Researcher: The surface this binder covers runs along the target's first helix, across a later helix and into a partly hydrophobic pocket. The target is a DinB family protein from an Anaerolineales bacterium, and the design is a 66-residue minibinder.

Target sequence: MMGKRIVLLQVLTAMPGELATVLAGVDKSSSRIQAEANGWSVADVVQHLLLVEERFQERLQRVVAEERPFLPTIHPSPSEHTRTEPLADLVAEFTQLREQTIAYLTSLKAKSWEKTAVHETEGPVTFHFLVQMIIDHDSDHLNQLQTLTQSPIPNLQ

Starting binder: MDEDEFLRYMAFMLEFFADAANNSSLSAAQRAIISSIYRRLLKAILDFLNSDDSDSRFRFRFRRRI

Folding the sequences together gives this model.
Amino acid sequence: MMGKRIVLLQVLTAMPGELATVLAGVDKSSSRIQAEANGWSVADVVQHLLLVEERFQERLQRVVAEERPFLPTIHPSPSEHTRTEPLADLVAEFTQLREQTIAYLTSLKAKSWEKTAVHETEGPVTFHFLVQMIIDHDSDHLNQLQTLTQSPIPNLQ
Amino acid sequence: MDEDEFLRYMAFMLEFFADAANNSSLSAAQRAIISSIYRRLLKAILDFLNSDDSDSRFRFRFRRRI
Repeated sequence: MMGKRIVLLQVLTAMPGELATVLAGVDKSSSRIQAEANGWSVADVVQHLLLVEERFQERLQRVVAEERPFLPTIHPSPSEHTRTEPLADLVAEFTQLREQTIAYLTSLKAKSWEKTAVHETEGPVTFHFLVQMIIDHDSDHLNQLQTLTQSPIPNLQ
Repeated sequence: MDEDEFLRYMAFMLEFFADAANNSSLSAAQRAIISSIYRRLLKAILDFLNSDDSDSRFRFRFRRRI
């Protein structure tokens, strides 16, 4: 369905702007602060988004190239949060990775979107469902970031 | 209008509100209201896209692991 793909691609395209908006006003000294013991800082969440995006790109390539592959759950360890760059650089890198993801998805023929896989915890899945999973994940972490930054919730204004 | 044409209009509406939420000629309060509209529209459109599926997994939800 070309219309479904266009909707999903638009939602993916909007994410970097939403991320930048949620993080507006976060300064360098506060981006690494953990609000609670063993919790994630803002920088932890953004690094996680980077790691997930890379693995999501690899996942999509496997689904296109293989017949009904088995897909392990993507959950990078916090021990992989080794980046020391400023938050703005991490956000810019996420934006570049997302642009790569969108370019890849846009390059695919319609039949590639009909591919299927078996997800470790969800069982049988379609390509459309896999793209929606990253949207669901983006939304979850945007909510987490809104809580960490104590920004006004936009739907309350 | 067929389903694909209808969904293109929905994508245009999402684009419109996402762009408007970043429009510097609007006040911060106006942008926050527009962002709220965008998120509600996003959920509704994704749920519409999946409405013909009997499988509840396809509904929009927050996911920590994928």

Modeller: Every structure and binding verdict here is computed, with nothing measured. The binder's two helices rest on the target's first helix, while its tail crosses target Phe129 and Asp136 and ends beside Met133 and His137. Each candidate is built on, and compared with, the best design so far, the incumbent.

Researcher: What is the binding consequence of Glu3Asp + Phe60Lys + Arg63Lys?

Modeller: Reduced binding is predicted, so the starting design stays. Binder Phe60 lies against target Asp136 and Ser139, whereas lysine finds no lasting partner. Lys63 keeps the salt bridge to target Glu122 but loses arginine's contacts with Asp136 and Met133. Position 3 has no steady contact either way, making the tail losses the likelier cause.

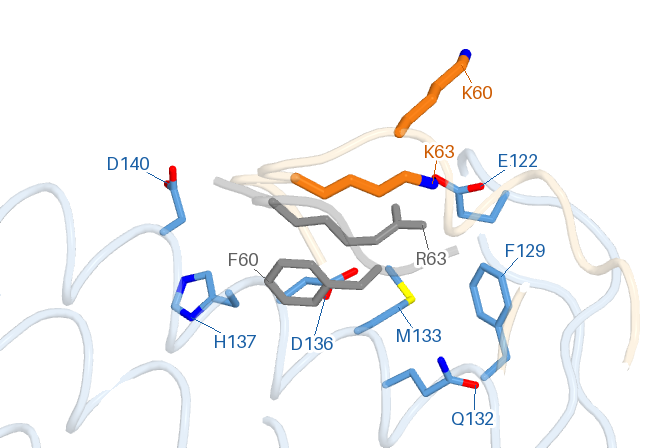
Arg63Lys and Phe60Lys, with old side chains gray, new ones orange, and target residues including Glu122, Met133 and Asp136 blue. Throughout, dashed lines are the polar contacts of just the one model drawn; the description keeps to bonds found in a majority of the models.

Researcher: Does Arg39Lys + Leu49Arg undermine what the incumbent does well?

Modeller: Yes, severely in the prediction, and it is dropped. Binder Leu49 rests against target Lys4 and Val7, while Arg39 only grazes Glu18 and Gln146. Arginine at 49 might spoil hydrophobic packing and repel that lysine, but the candidate cannot be placed reliably, so its contacts are unknown.

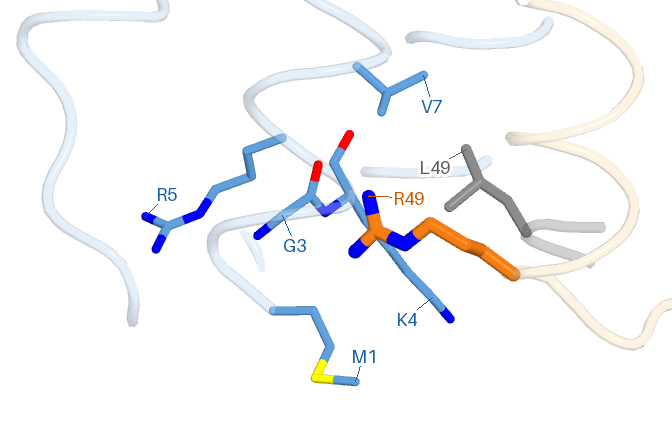
Leu49Arg, laid onto the earlier design's pose, near target Lys4, Arg5 and Val7.

Researcher: Does Glu15Lys + Ala32Arg bind more tightly than the incumbent?

Modeller: Yes, more tightly as modelled, and both replacements carry forward. Binder position 15 lies against target Gln10 before and after, and position 32 has no persistent partner. The binder becomes more positive, but the contacts don't explain the gain.

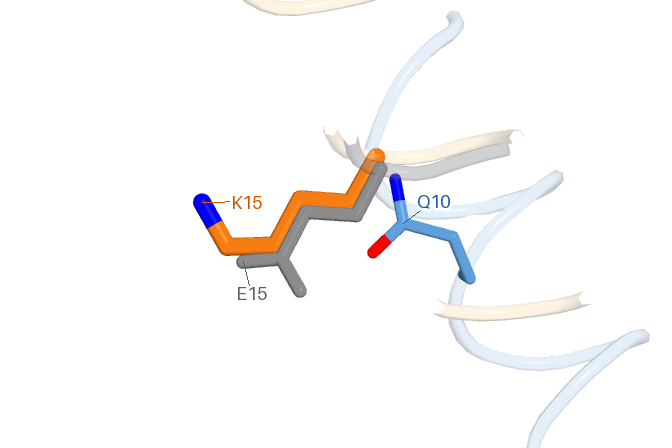
Glu15Lys beside target Gln10.

Researcher: Would Arg59Phe + Arg65Val be a step backward for the binder?

Modeller: No, the prediction is more like standing still, and the incumbent stays. Binder position 59 only brushes target Gln132 with either side chain. Val65 keeps contact with target Thr73 but gives up arginine's packing and hydrogen bond with His75, which seem dispensable in this combination.

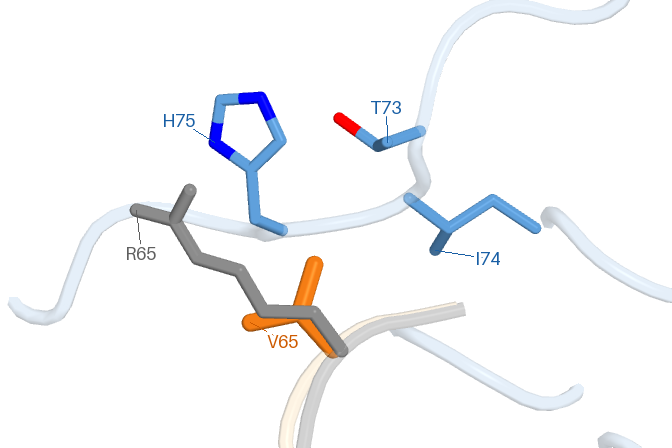
Arg65Val near target Thr73, Ile74 and His75.

Researcher: What is the net effect of Arg61Asp + Ile66Met?

Modeller: No net effect on binding is predicted, so neither is kept. Binder position 61 loses its salt bridge to target Glu122. Met66 sits against target Met133, Ile134 and His137 as isoleucine does, trading Val52 for Ile74. The replacements could each be neutral, or they could cancel.

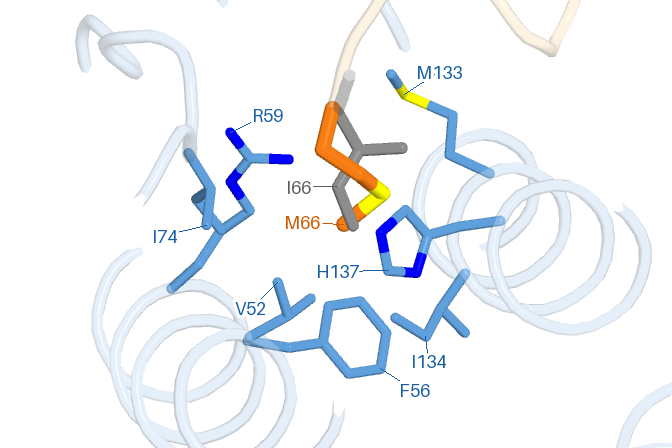
Ile66Met among target Val52, Ile74, Met133 and His137.

Researcher: Summarise what Arg8Ser + Tyr38Met + Arg61Leu does to binding.

Modeller: Greatly reduced binding is expected, and the incumbent stands. Serine at binder position 8 hardly reaches target Ile6, which arginine lies against. Met38 retains target Glu18 but loses Ala14, both covered by the broader tyrosine. Leu61 cannot form the salt bridge to target Glu122. Any of these losses could contribute.

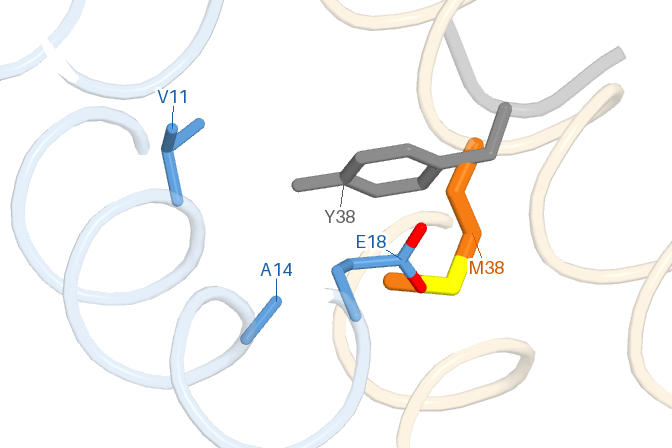
Tyr38Met near target Val11, Ala14 and Glu18.

Researcher: Does Arg39Thr + Arg65Gln undermine the incumbent?

Modeller: Yes, it undermines predicted binding and is set aside. In the incumbent, Arg39 forms a salt bridge with target Glu18; uncharged threonine touches Leu156 instead. Gln65 loses target His75 and only skims Thr73. Since the Val65 candidate tolerates losing His75, I suspect the salt bridge, though it isn't tested alone.

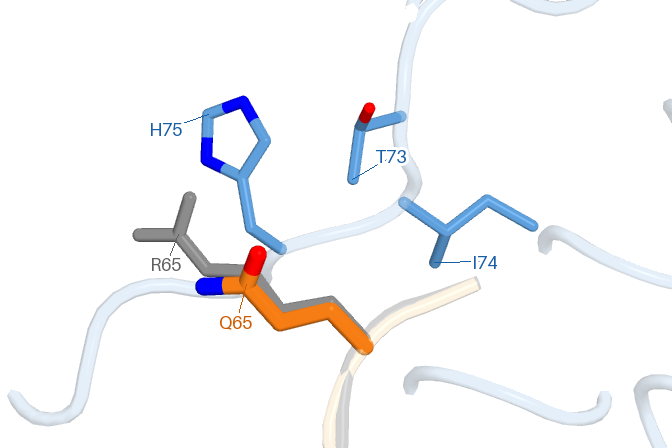
Arg65Gln beside target Thr73, Ile74 and His75.

Researcher: Does Leu49Ile + Ile66Met hold the target more tightly?

Modeller: Yes, tighter binding is predicted, and this becomes the incumbent. Binder Ile49 covers target Lys4 and Val7, as leucine does. Met66 keeps isoleucine's pocket contacts and adds target Phe56 and Ile74, including a hydrogen bond between its backbone and that of Ile74. Flexible methionine may fill the pocket better, but it brings no gain alongside Arg61Asp, so Ile49 or the pairing may matter.

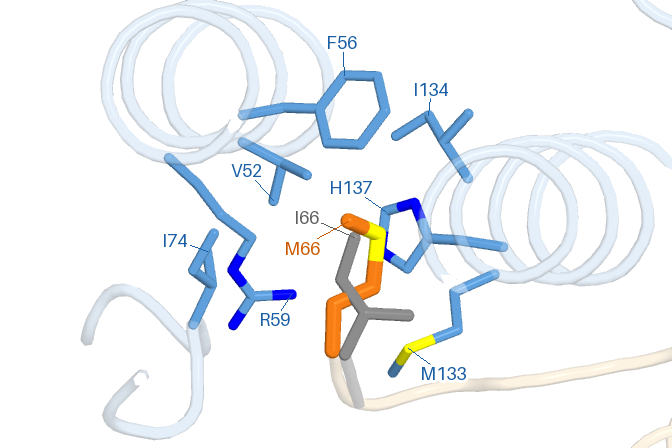
Ile66Met among target Val52, Phe56, Ile74 and His137.

Researcher: Would Tyr38Ser + Met66Pro be a step backward?

Modeller: Yes, computed binding worsens, so neither is adopted. Small Ser38 loses the binder's hold on target Ala14 and Glu18, and neighbouring Arg39 loses its salt bridge. Pro66 still meets target Phe56 and His137 but leaves much of the pocket untouched. This candidate alone can't separate the two effects.

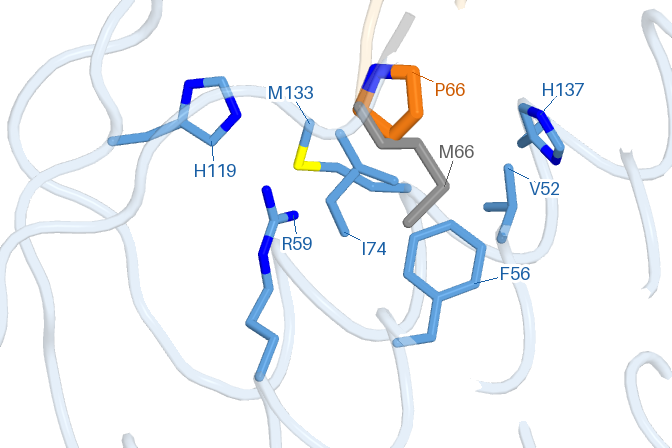
Met66Pro near target Phe56, His119 and His137.

Researcher: What is the net effect of Ala28Gln + Met66Pro?

Modeller: None on predicted binding, and the incumbent remains. Binder position 28 has no stable contact in either form. Pro66 touches less of the pocket than methionine but keeps its backbone hydrogen bonds to target Arg59 and His119. Proline therefore looks tolerable, which points toward Tyr38Ser in the previous loss.

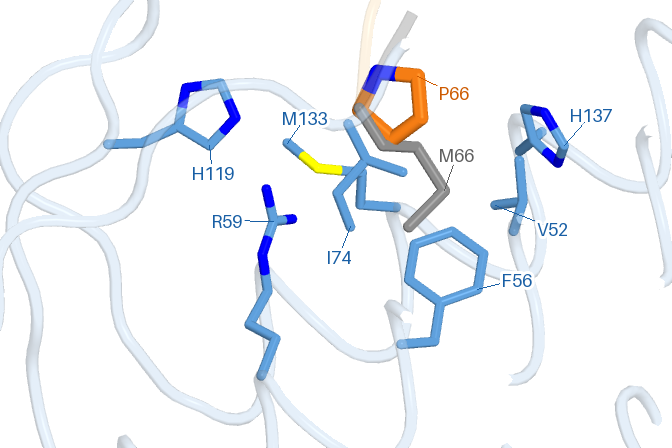
Met66Pro with target Phe56, Arg59, His119 and Met133.

Researcher: What is the binding consequence of Lys15Phe + Ile49Leu?

Modeller: Sharply reduced binding is predicted, so Lys15 and Ile49 stay. Binder Phe15 still touches target Gln10, and Leu49 still touches Lys4 and Val7, so the contacts don't account for it. Each replacement removes part of an earlier gainful pair, suggesting that charge at 15, side-chain shape at 49, or both matter.

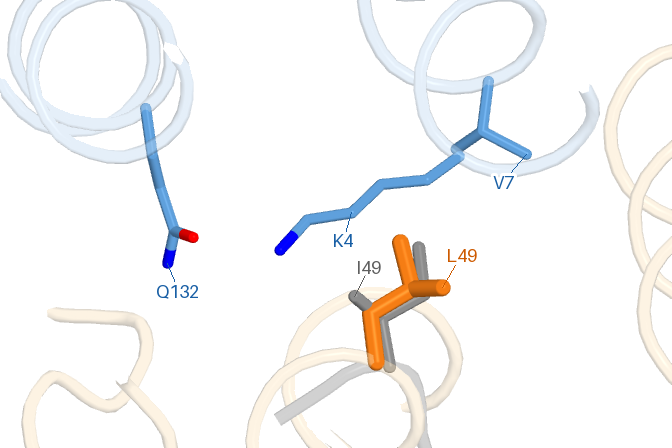
Ile49Leu near target Lys4, Val7 and Gln132.

Researcher: Does Arg31Lys + Ser35Thr + Met66Pro undermine the incumbent?

Modeller: No, it keeps pace in the prediction, without displacing it. Binder position 31 has no steady partner, and 35 loses only a glancing touch on target Thr21. Pro66 again sheds packing while its backbone holds target Arg59 and His119, which may be enough to secure the tail.

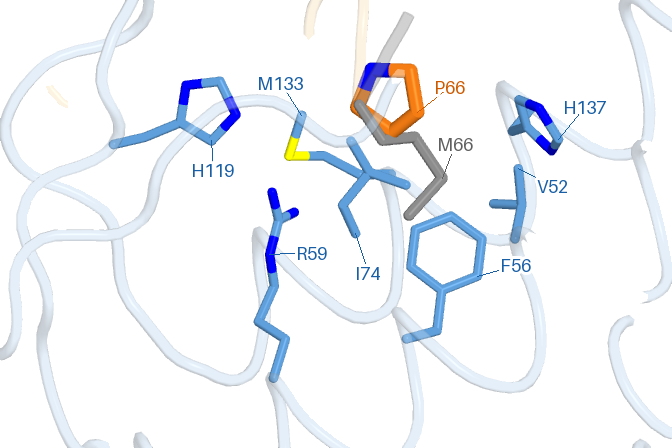
Met66Pro beside target Arg59, His119 and His137.

Researcher: Does Asp4Glu + Arg57Gln + Phe62Ala bind more tightly?

Modeller: No, about as tightly as modelled, so nothing carries forward. The longer Glu4 keeps the hydrogen bond to target Gly3's backbone and reaches Met1 and Met2. Gln57 loses target Glu122, Pro124 and Phe129, while Ala62 largely withdraws from target Ser139, Asp140 and Asn143. Either those tail contacts are dispensable or the new contacts compensate.

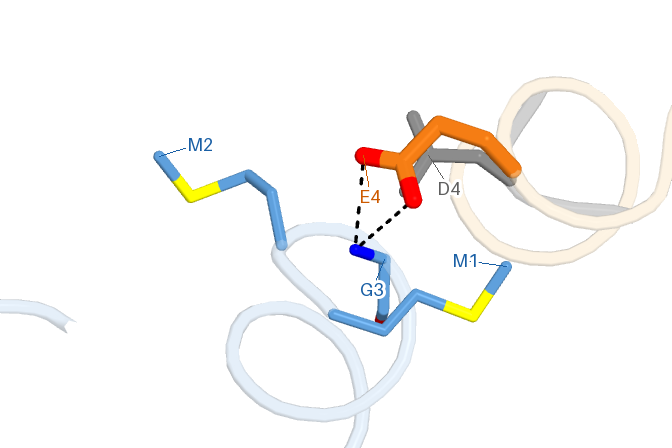
Asp4Glu beside target Met1, Met2 and Gly3.

Researcher: Would Ser35Ala + Arg57Gln + Met66Phe set the binder back?

Modeller: No, predicted binding stands still, and the incumbent is retained. Ala35 gives up a marginal contact, and Gln57 again disengages. Phe66 lies against target Met133, Asp136 and His137, missing several of methionine's partners but preserving the backbone bonds to target Arg59 and His119. The pocket appears to accept quite different nonpolar shapes.

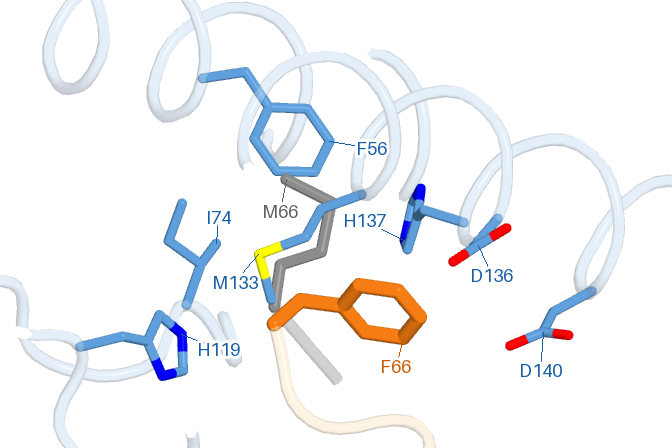
Met66Phe among target His119, Met133, Asp136 and His137.

Researcher: What is the net effect of Ala18Ser + Leu42Ala + Met66Pro?

Modeller: A net gain in predicted binding, making this the incumbent. Binder position 18 still just skims target Gln10 and Ala14, Ala42 mostly loses leucine's contact with Val11, and Pro66 packs less than methionine. However, binder Ser35 now hydrogen-bonds to target Glu18, while binder Arg39 trades its Glu18 salt bridge for contacts with Leu142 and Asn143. A smaller residue at 42 may let the second helix settle differently, but no replacement earns sole credit.

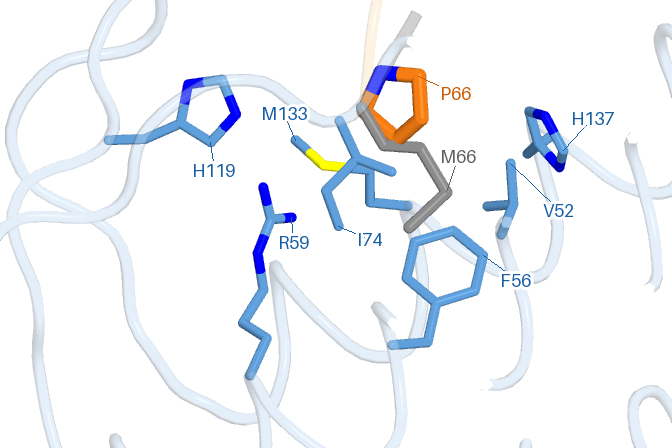
Met66Pro near target Phe56, Arg59, His119 and His137.

Researcher: Summarise the binding consequence of Arg65Lys + Pro66Ile.

Modeller: Essentially unaltered binding is expected, so the incumbent stays. Binder Lys65 keeps target His75 but loses Thr73. Ile66 gives up target Phe56 and picks up Val52, Ile74, Met133 and Ile134. Here, fuller packing of the pocket brings no evident benefit.

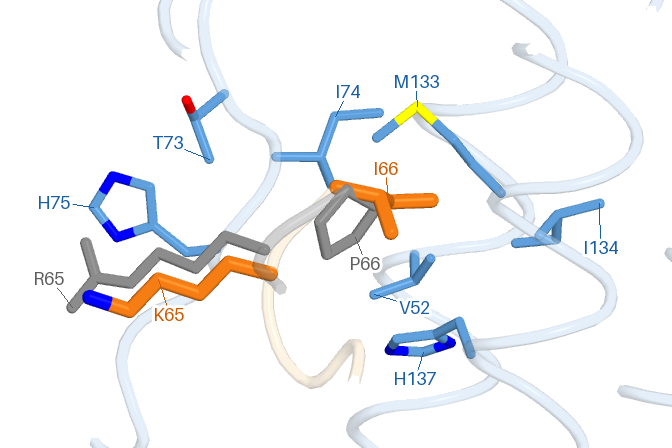
Pro66Ile and Arg65Lys near target Val52, Ile74, His75 and Met133.

Researcher: Does Glu3Gln + Leu14Thr + Arg57His undermine what the incumbent does well?

Modeller: Yes, predicted binding falls steeply, and the candidate is dropped. His57 loses arginine's hydrogen bonds to the backbone of target Glu122 and Pro124 and its packing against Phe129, yet the Gln57 candidates tolerate that. Binder positions 3 and 14 only graze the target before and after, but binder Asp4 loses its bonds to target Met2 and Gly3. Perhaps threonine, a poorer helix former than leucine, unsettles the binder's first helix.

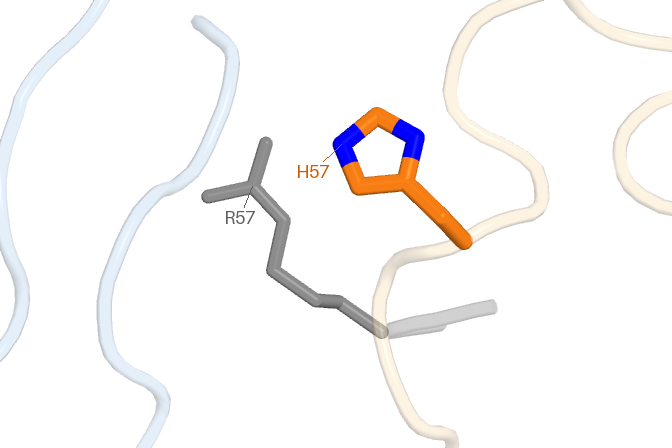
Arg57His, with the old binder laid onto the new pose and no target residue close enough to draw.

Researcher: Which design is best overall?

Modeller: The one carrying Glu15Lys + Ala18Ser + Ala32Arg + Leu42Ala + Leu49Ile + Ile66Pro relative to the start. Its predicted binding is far better, and its interface is modelled with confidence.

Final binder: MDEDEFLRYMAFMLKFFSDAANNSSLSAAQRRIISSIYRRLAKAILDFINSDDSDSRFRFRFRRRP

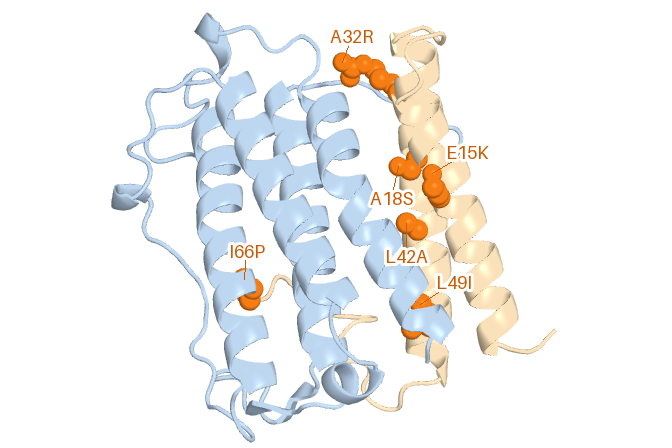
The whole final complex, with the target pale blue, the binder pale orange and side chains that differ from the start as orange spheres.

Researcher: What does this target want from a binder?

Modeller: The predictions favor nonpolar cover for the target's first helix: binder Leu7, Ala11, Ile45 and Ile49 around target Val7, and the broad ring of Tyr38 over target Ala14 and Glu18. Polar residues border that patch, with binder Asp4 bonding to the backbone of target Met2 and Gly3, Lys15 beside Gln10, and Ser35 bonding to Glu18. The long Arg39 reaches target Ser139, Asn143 and Gln146. The favored design also has arginine at 32 and a small residue at 42, though neither is tested alone.

In the tail, binder Phe58 covers target Phe129 and Met133, and the backbone of position 66 holds target Arg59 and His119. Isoleucine, methionine, phenylalanine and proline can all serve at 66.

The predictions disfavor combinations that put a charge at binder position 49, remove the ring at 38, shorten Arg39, or place threonine at 14. They also disfavor pairing Phe15 with Leu49, or Lys60 with Lys63. Because every candidate changes several residues, these warnings are firmer for the combinations than for any single replacement.